Interviewer: The target is carbon monoxide dehydrogenase subunit G, from bacteria: MKIEGSYDFPAPRPKVWAALLDPTRLAAAMAGCEKLEAVGEGEYRATLKVGVGAVKGTFEGKVTLSDLEPPSRYKMALEGSGGPGFVRGAAALELAEVQGGTRLSYSADVQIGGLIASVGQRMLGGVAKMILDDFFSRMSEQIQE

The starting antibody, numbered sequentially along each chain, is: VH: QVQLVQSGAEVKKPGSSVKVSCKASGGSISRQLISWVRQAPGQGLEWMGWIVPVLDKTNYAQKFQGRVIITADESSNTAYMELNSLKSEDTAVYYCAKAYFFFIDFNFNFRLDELKIWGQGTMVTVSS VL: DIVLTQTPLSLPVSLGDQASISCRSSQSLLDSDGDTFLHWYLQKPGQSPKLLIYKVSNRASGVPDRFSGSGSGTDFTLKISRVEAEDLGVYFCSQSGPNYPLTFGAGTKLELK

Backbone model:
């Protein structure tokens, strides 16, 4: 499944860069995040609560950053698993200066398996973009000047 | 930061329809949960329904089921709320709002959370 | 439908006063996961509503710390520690769970004596 998009932050690029690499800010912007730890340089481990009531579970995830070119771009490898399935993939992120702030562009290729893979790829792609927009919106609130 | 700008005030006759627009800027409407709420003069707020355009999914309050149609047009970055068979008690200010959301299961059913960003409102007056 | 009852409906104050607004739900708003989706909005004259407090006690971005929310189950309170002129308007509580539809309280008008 391929996911592409962008988000415009009303903040200077170095500030957006610093926020995206700050585990405290990342945890605050992740809906359902119970735990986010930096476990090495460029390495993060996360625990997320997903779902409600009788259809709930925990997702364990790992994100590894690479090819960092501050304050402009980096790559990430991601993997996560829980009761409903797994996610594994890679993403490239780029920050560019634009009028009034910073544009983040992202491109990711992910594999999804288990129970959640039975949902059509179009629906999963739409939900993924909604989750990302929510995340970036929360990040933007935290880094407001 | 998404901003929502609504169409101008309208005066309608009973039995007619109104279609209020809600144009997004600073973000794509298709990836938002857009809710519609109305406020009659001197009364409280009343939720009408929502749309998630990227999923082509809507949910309507039972009170408005059969009279309200909520749509979105990605090319114009605009959501619409159409209310049919207007009555004098439909006189109100109509708001669109971006809602935060919460998943209630792994079939991507949603529950609305708070209404974060509101349009400026559209006064619809229904009079003979 | 869940009914939210606000008291008082009108709250005359002097600037600098403390203010307290109650919202009572017809049924518990506590989700099975321990979450409570009770929110507060302020509507100033001629304006659309603006989010103040979400999920009982969390201040929205840009909301001064003189605003605080509290409560659980069926009883919720919004407090303003020191009323300023910009705080005048109508306050609504709202719930967005456990079930549809979303509902709102009738509002509390905070106004000068």
């Amino acid at each position: 499944m391929k996911i592409e998009g962008s988000y415009d932050f009303p903040a200077p690029r170095p500030k957006v860069w610093a926020a995206l690499l700050d585990p405290t800010r990342l945890a605050a912007a992740m809906a359902g995040c119970e735990k986010l730890e930096a476990v090495g340089e460029g390495e993060y481990r996360a625990t997320l609560k997903v779902g409600v009531g009788a259809v709930k579970g925990t997702f364990e995830g790992k994100v590894t950053l690479s090819d960092l070119e501050p304050p402009s771009r980096y790559k990430m490898a991601l993997e996560g698993s829980g009761g409903p399935g797994f996610v594994r993939g890679a993403a490239a992120l780029e920050l560019a200066e634009v009028q009034g702030g910073t544009r983040l562009s992202y491109s990711a290729d992910v594999q999804i398996g288990g129970l959640i893979a039975s949902v059509g790829q179009r629906m999963l792609g739409g939900v993924a973009k909604m989750i990302l927009d929510d995340f970036f919106s929360r990040m933007s609130e935290q880094i407001q000047e | 930061q998404v901003q929502l700008v609504q169409s101008g005030a309208e005066v309608k006759k009973p039995g007619s329809s109104v279609k209020v627009s809600c144009k997004a800027s600073g973000g794509s409407i298709s990836r938002q949960l857009i809710s519609w709420v109305r406020q009659a003069p001197g009364q409280g707020l009343e939720w009408m329904g929502w749309i998630v355009p990227v999923l082509d999914k809507t949910n309507y309050a039972q009170k408005f089921q059969g009279r309200v149609i909520i749509t979105a047009d990605e090319s114009s970055n605009t959501a619409y709320m159409e209310l049919n068979s207007l009555k004098s008690e439909d006189t109100a200010v109509y708001y669109c709002a971006k809602a935060y959301f919460f998943f209630i299961d792994f079939n991507f059913n949603f529950r609305l959370d708070e209404l974060k960003i509101w349009g400026q409102g559209t006064m619809v007056t229904v009079s003979s | 439908d869940i009914v939210l009852t606000q008291t008082p409906l009108s709250l005359p104050v002097s600037l600098g006063d403390q203010a307290s607004i109650s919202c009572r739900s017809s049924q518990s708003l506590l989700d099975s996961d321990g979450d409570t989706f009770l929110h507060w909005y302020l509507q100033k004259p001629g304006q659309s509503p603006k989010l103040l407090i979400y999920k009982v006690s969390n201040r929205a971005s840009g909301v001064p710390d003189r605003f605080s929310g509290s409560g659980s189950g069926t009883d919720f309170t919004l407090k303003i520690s020191r009323v300023e002129a910009e705080d005048l308007g109508v306050y609504f509580c709202s719930q967005s769970g456990p079930n549809y539809p979303l509902t709102f309280g009738a509002g509390t008008k905070l106004e000068l004596k």

Designer: Every structure and outcome here comes from computer prediction, and none from a laboratory measurement.

Interviewer: What happens with K to N at VH position 98, in CDR-H3?

Designer: That change is predicted to destabilize the complex. VH K98 only grazes target S137, and with asparagine the complex has no reliable placement. So light a contact explains little, though the lysine's length or charge may matter. The starting design stays.

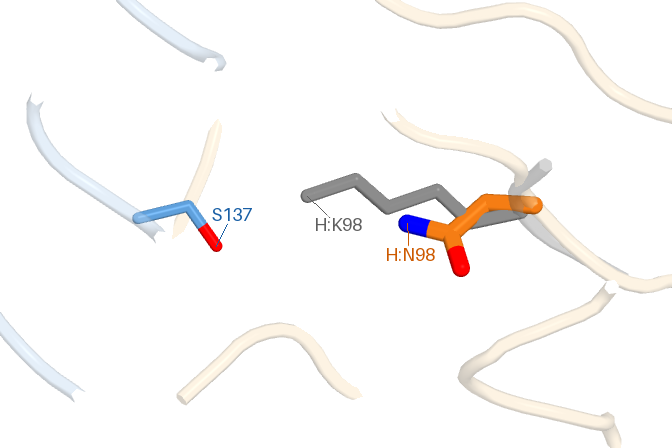
K to N at VH position 98 is overlaid on the earlier pose near target S137, with the old side chain gray, the new one orange and the target blue. Dashes in these pictures mark polar contacts in a single prediction; a bond that most other predictions lack is treated as absent in the text.

Interviewer: How about F to G at VH position 106 with N to V at VH position 107?

Designer: The pair comes out behind in the prediction. VH F106 rests against target V50, V55 and P84, while VH N107 just brushes target M123. The new pose is uncertain. Glycine removes a ring from a hydrophobic patch and loosens the loop, a plausible cause, but I can't separate its effect from the valine's.

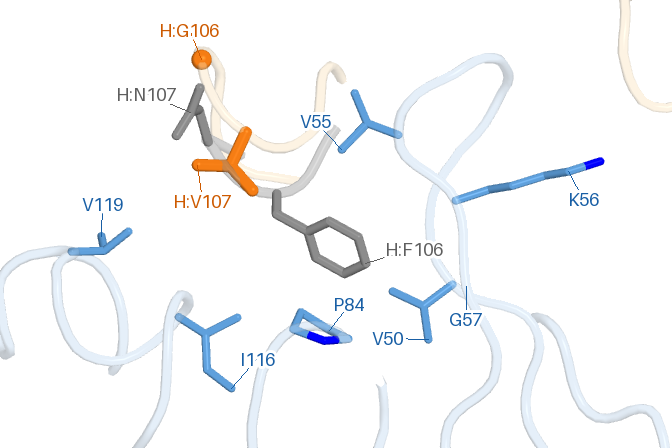
F to G at VH position 106 and N to V at 107 are overlaid on the earlier pose, near target V50, V55, P84 and V119.

Interviewer: And V to L at VH position 54 with I to V at VH position 104?

Designer: The prediction is essentially unchanged. In CDR-H2, VH V54 touches target G126 and M130, and leucine keeps only G126. VH 104 trades its packing against target V52 for a hydrogen bond between its backbone and that of target G51. Elsewhere, VH R31 reaches target M130 and VL S61 forms a backbone hydrogen bond to target E141. The gains and losses may cancel, and neither change is kept.

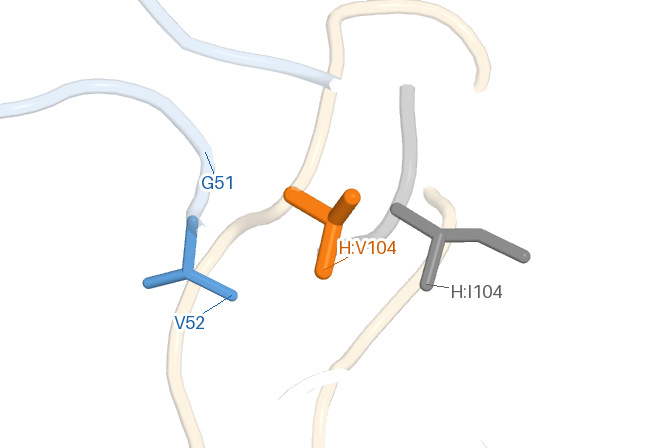
I to V at VH position 104 is shown with target G51 and V52.

Interviewer: What about Y to I at VH position 100 with F to V at VH position 110?

Designer: Together they are expected to reduce affinity. VH Y100 lies against target R138 and hydrogen bonds to E141, and VH F110 contacts target M130. The variant has no dependable pose. Isoleucine cannot make that side-chain hydrogen bond, and valine has less reach than phenylalanine, so either could be responsible.

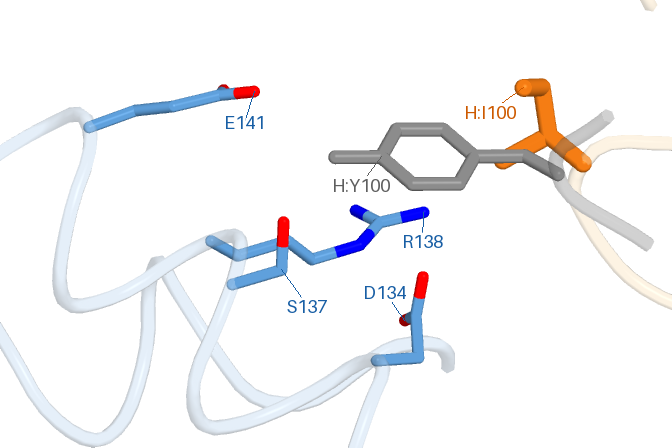
Y to I at VH position 100 is shown with target D134, S137, R138 and E141.

Interviewer: Suppose we make R to H at VH position 31 and D to E at VH position 113?

Designer: That design comes out ahead in the prediction. In CDR-H1, VH R31 touches target K129 and forms a salt bridge with D133. Histidine keeps only the K129 contact, but VH K98 now pairs with D133. VH D113 has no lasting contact, whereas the longer glutamate forms a salt bridge with target R138. VL S61 also meets target E141. The rearranged charge pairs may explain the gain, though neither change can take sole credit. This becomes the best design so far.

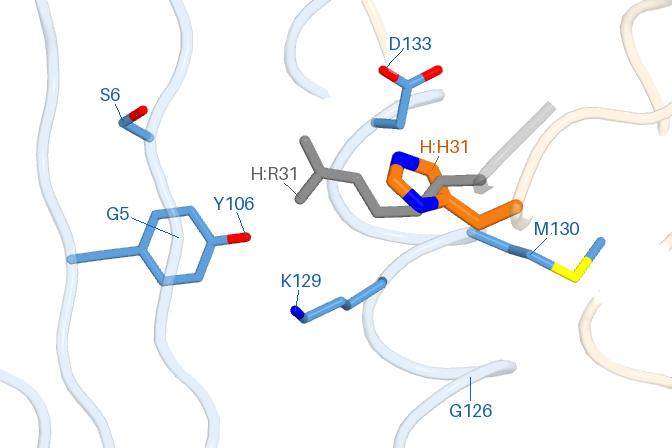
R to H at VH position 31 is shown with target residues including K129, M130 and D133.

Interviewer: On that background, what does K to M at VH position 98 do?

Designer: It is computed to be strongly unfavorable. Here VH K98 has its salt bridge with target D133 and a hydrogen bond to S137, and with methionine no trustworthy pose emerges. Methionine is nearly as long as lysine but uncharged. Since asparagine also falls behind, I infer that the charged tip matters.

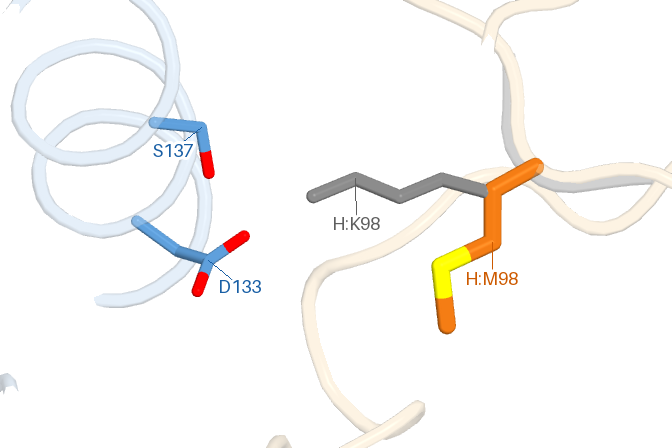
K to M at VH position 98 is overlaid on the earlier pose beside target D133 and S137.

Interviewer: And S to I at VH position 28?

Designer: This change is predicted to stabilize the complex. Neither residue at this CDR-H1 position holds a steady contact with the target. VH L55 even loses target M123, and VH F110 loses M130, so the contacts don't explain the gain. The isoleucine is carried forward in the best design so far.

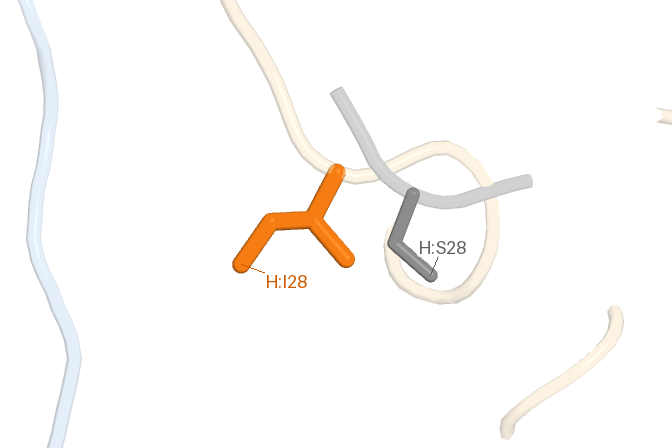
S to I at VH position 28 is shown, with no target residue near enough to draw.

Interviewer: What comes of L to Y at VH position 55 with N to Q at VH position 107?

Designer: The design falls far behind in the prediction. VH L55, in CDR-H2, sits against target G126 and M130, while VH N107 skims target V119 and M123. Both replacements are larger, and the resulting pose is unreliable. Tyrosine may crowd the target helix, but the glutamine could contribute too.

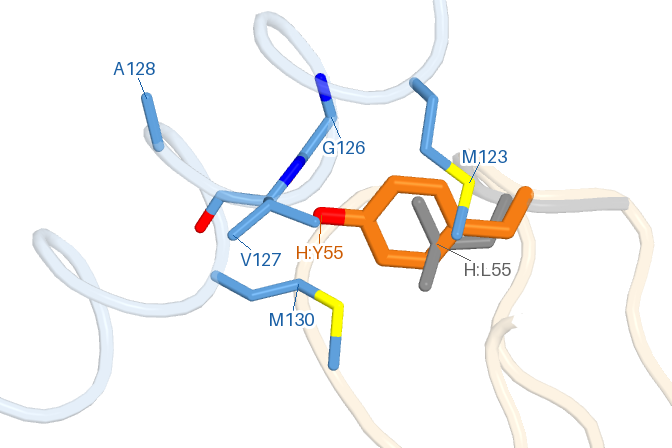
L to Y at VH position 55 is overlaid on the earlier pose, near target M123, G126, V127 and M130.

Interviewer: How do H to S at VH position 31 and Y to I at VH position 100 fare together?

Designer: They are expected to reduce affinity sharply. VH H31 lies against target K129 and D133, and VH Y100 still contacts target R138 and hydrogen bonds to E141. The new complex cannot be placed with confidence. Serine offers less surface, and isoleucine has no polar group for this charged stretch. Both designs with VH I100 fall behind, though each includes another change.

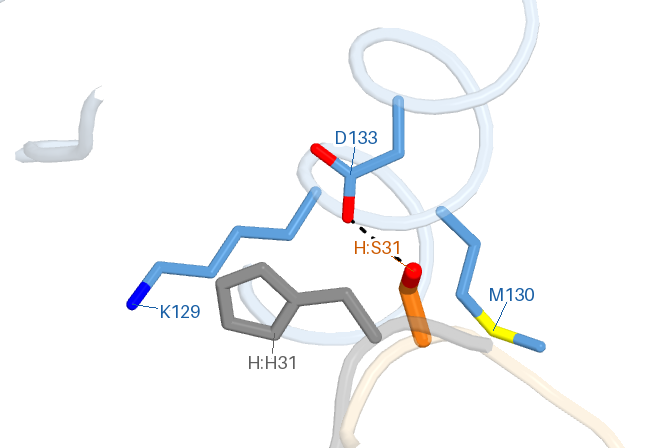
H to S at VH position 31 is shown with target K129, M130 and D133.

Interviewer: What about Y to F at VH position 100 with D to K at VL position 33?

Designer: That combination is computed to be unfavorable. Without the hydroxyl, VH F100 loses the hydrogen bond to target E141 and only brushes D134 and R138. In CDR-L1, VL D33 touches target V52, hydrogen bonds to the G53 backbone and forms a salt bridge with K56. Lysine gives these up and merely grazes target A54. VH Q1 gains a backbone hydrogen bond to target S140, while VH K116 loses its packing against E141. Lost polar interactions at either site could account for the result.

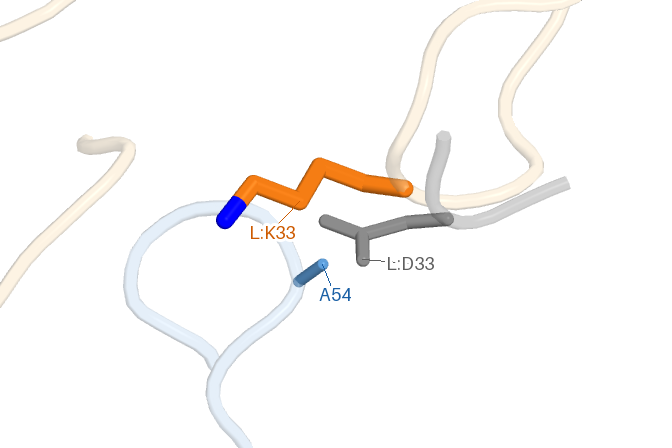
D to K at VL position 33 is shown near target A54, with the old binder overlaid on the new pose.

Interviewer: And L to I at VH position 33 with Y to R at VH position 100?

Designer: These changes are expected to enhance affinity. VH L33, in CDR-H1, has no consistent contact, but isoleucine settles against target M130. VH R100 still lies along target R138 and replaces tyrosine's hydrogen bond with salt bridges to D134 and E141. Those acids probably offset the nearby positive charge of R138. Either change may contribute, and both enter the best design so far.

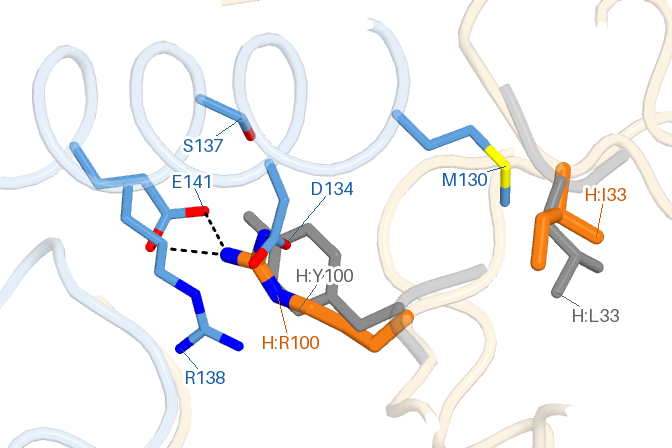
Y to R at VH position 100 and L to I at VH position 33 are shown with target M130, D134, R138 and E141.

Interviewer: What if we make R to Y at VH position 100 and F to V at VH position 103?

Designer: The prediction is that this greatly destabilizes the complex. Tyrosine touches target S137, R138 and E141 and hydrogen bonds to E141, but the arginine's salt bridges are gone. VH F103 nestles against target V127, M130 and I131, whereas valine only skims G51 and I131. Nearby, VH L55 shifts from target G126 and M130 to V127, VH Q32 loses its packing against D133, and VH F101 and F110 pick up I131 and M130, respectively. Those gains apparently cannot replace the charge pairs and the ring.

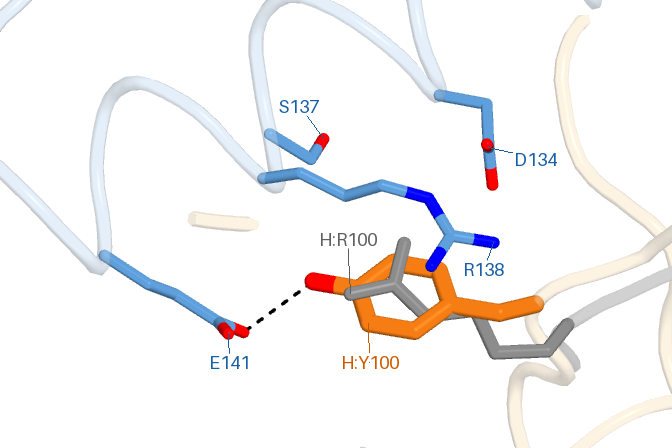
R to Y at VH position 100 is shown with target D134, S137, R138 and E141.

Interviewer: What does D to L at VL position 33 do?

Designer: It comes out behind in the prediction. Leucine keeps the aspartate's contact with target V52 but loses the hydrogen bond to the G53 backbone, and VH F102 loses V52. Together with the lysine design, this suggests the site favors a hydrogen bond acceptor.

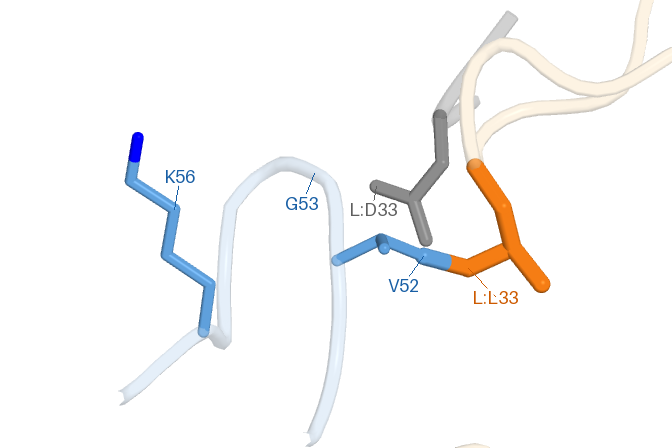
D to L at VL position 33 is shown with target V52, G53 and K56.

Interviewer: And R to Y at VH position 100 with F to Y at VL position 37?

Designer: The pair is computed to be unfavorable. VL 37, in CDR-L1, has no persistent target contact with either ring. VH Y100 again swaps the salt bridges for packing and a hydrogen bond to target E141, and VH Q32 and L55 lose the same contacts as before. VH V54 gains target V127, VH F102 gains A31, and VH E113 regains its bridge with R138. Both returns to tyrosine fall behind, which points toward arginine, and the steeper drop alongside VH V103 suggests F103 matters too. Neither comparison isolates one change.

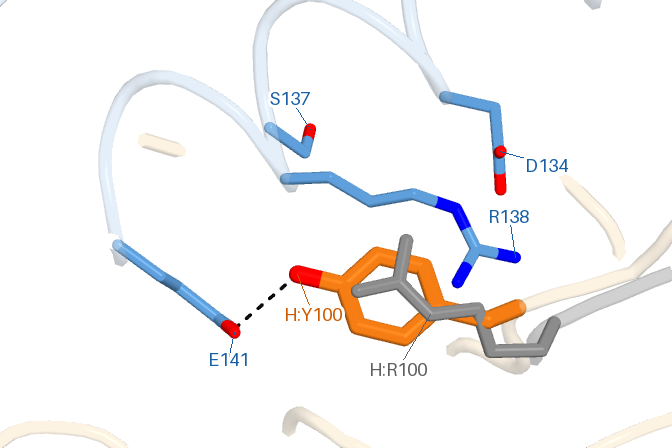
R to Y at VH position 100 is shown beside target D134, S137, R138 and E141.

Interviewer: Which design is best overall?

Designer: The one with S to I at position 28, R to H at 31, L to I at 33, Y to R at 100 and D to E at 113, all in VH. It comes out far ahead of the start in the prediction, with a confidently modelled interface.

Its sequence is: VH: QVQLVQSGAEVKKPGSSVKVSCKASGGIISHQIISWVRQAPGQGLEWMGWIVPVLDKTNYAQKFQGRVIITADESSNTAYMELNSLKSEDTAVYYCAKARFFFIDFNFNFRLEELKIWGQGTMVTVSS VL: DIVLTQTPLSLPVSLGDQASISCRSSQSLLDSDGDTFLHWYLQKPGQSPKLLIYKVSNRASGVPDRFSGSGSGTDFTLKISRVEAEDLGVYFCSQSGPNYPLTFGAGTKLELK

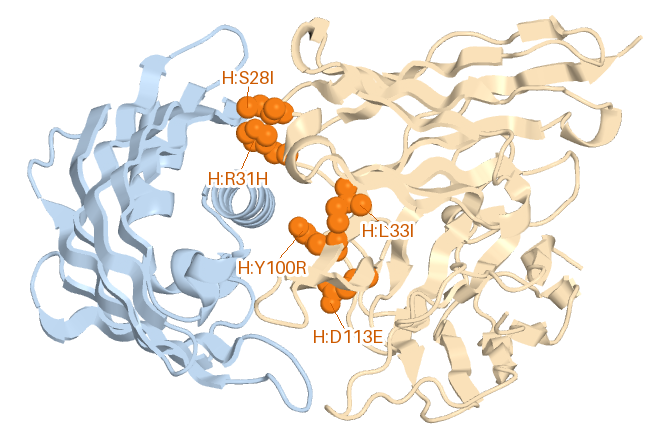
The whole final complex is shown with the target pale blue, the binder pale orange and the side chains that differ from the start as orange spheres.

Interviewer: So what does this target want from a binder?

Designer: The predictions favor positive side chains facing its helical acids: VH K98 at target D133, VH R100 at D134 and E141, and VH K116 at E141. They favor aliphatic residues at VH 33, 52, 54 and 55 around target M130, and aromatic CDR-H3 residues on the hydrophobic surface, notably VH F103 at target V127, M130 and I131, VH F106 at V50 and P84, and VH F108 at V119, L124 and V127. At VL 33, they favor aspartate accepting a hydrogen bond from the target G53 backbone.

The clearest things to avoid are neutralizing VH K98 and making VL D33 hydrophobic. With less certainty, because the changes come in pairs, the predictions also disfavor an uncharged VH 100, serine at VH 31, a bulky ring at VH 55, and small replacements for the CDR-H3 phenylalanines.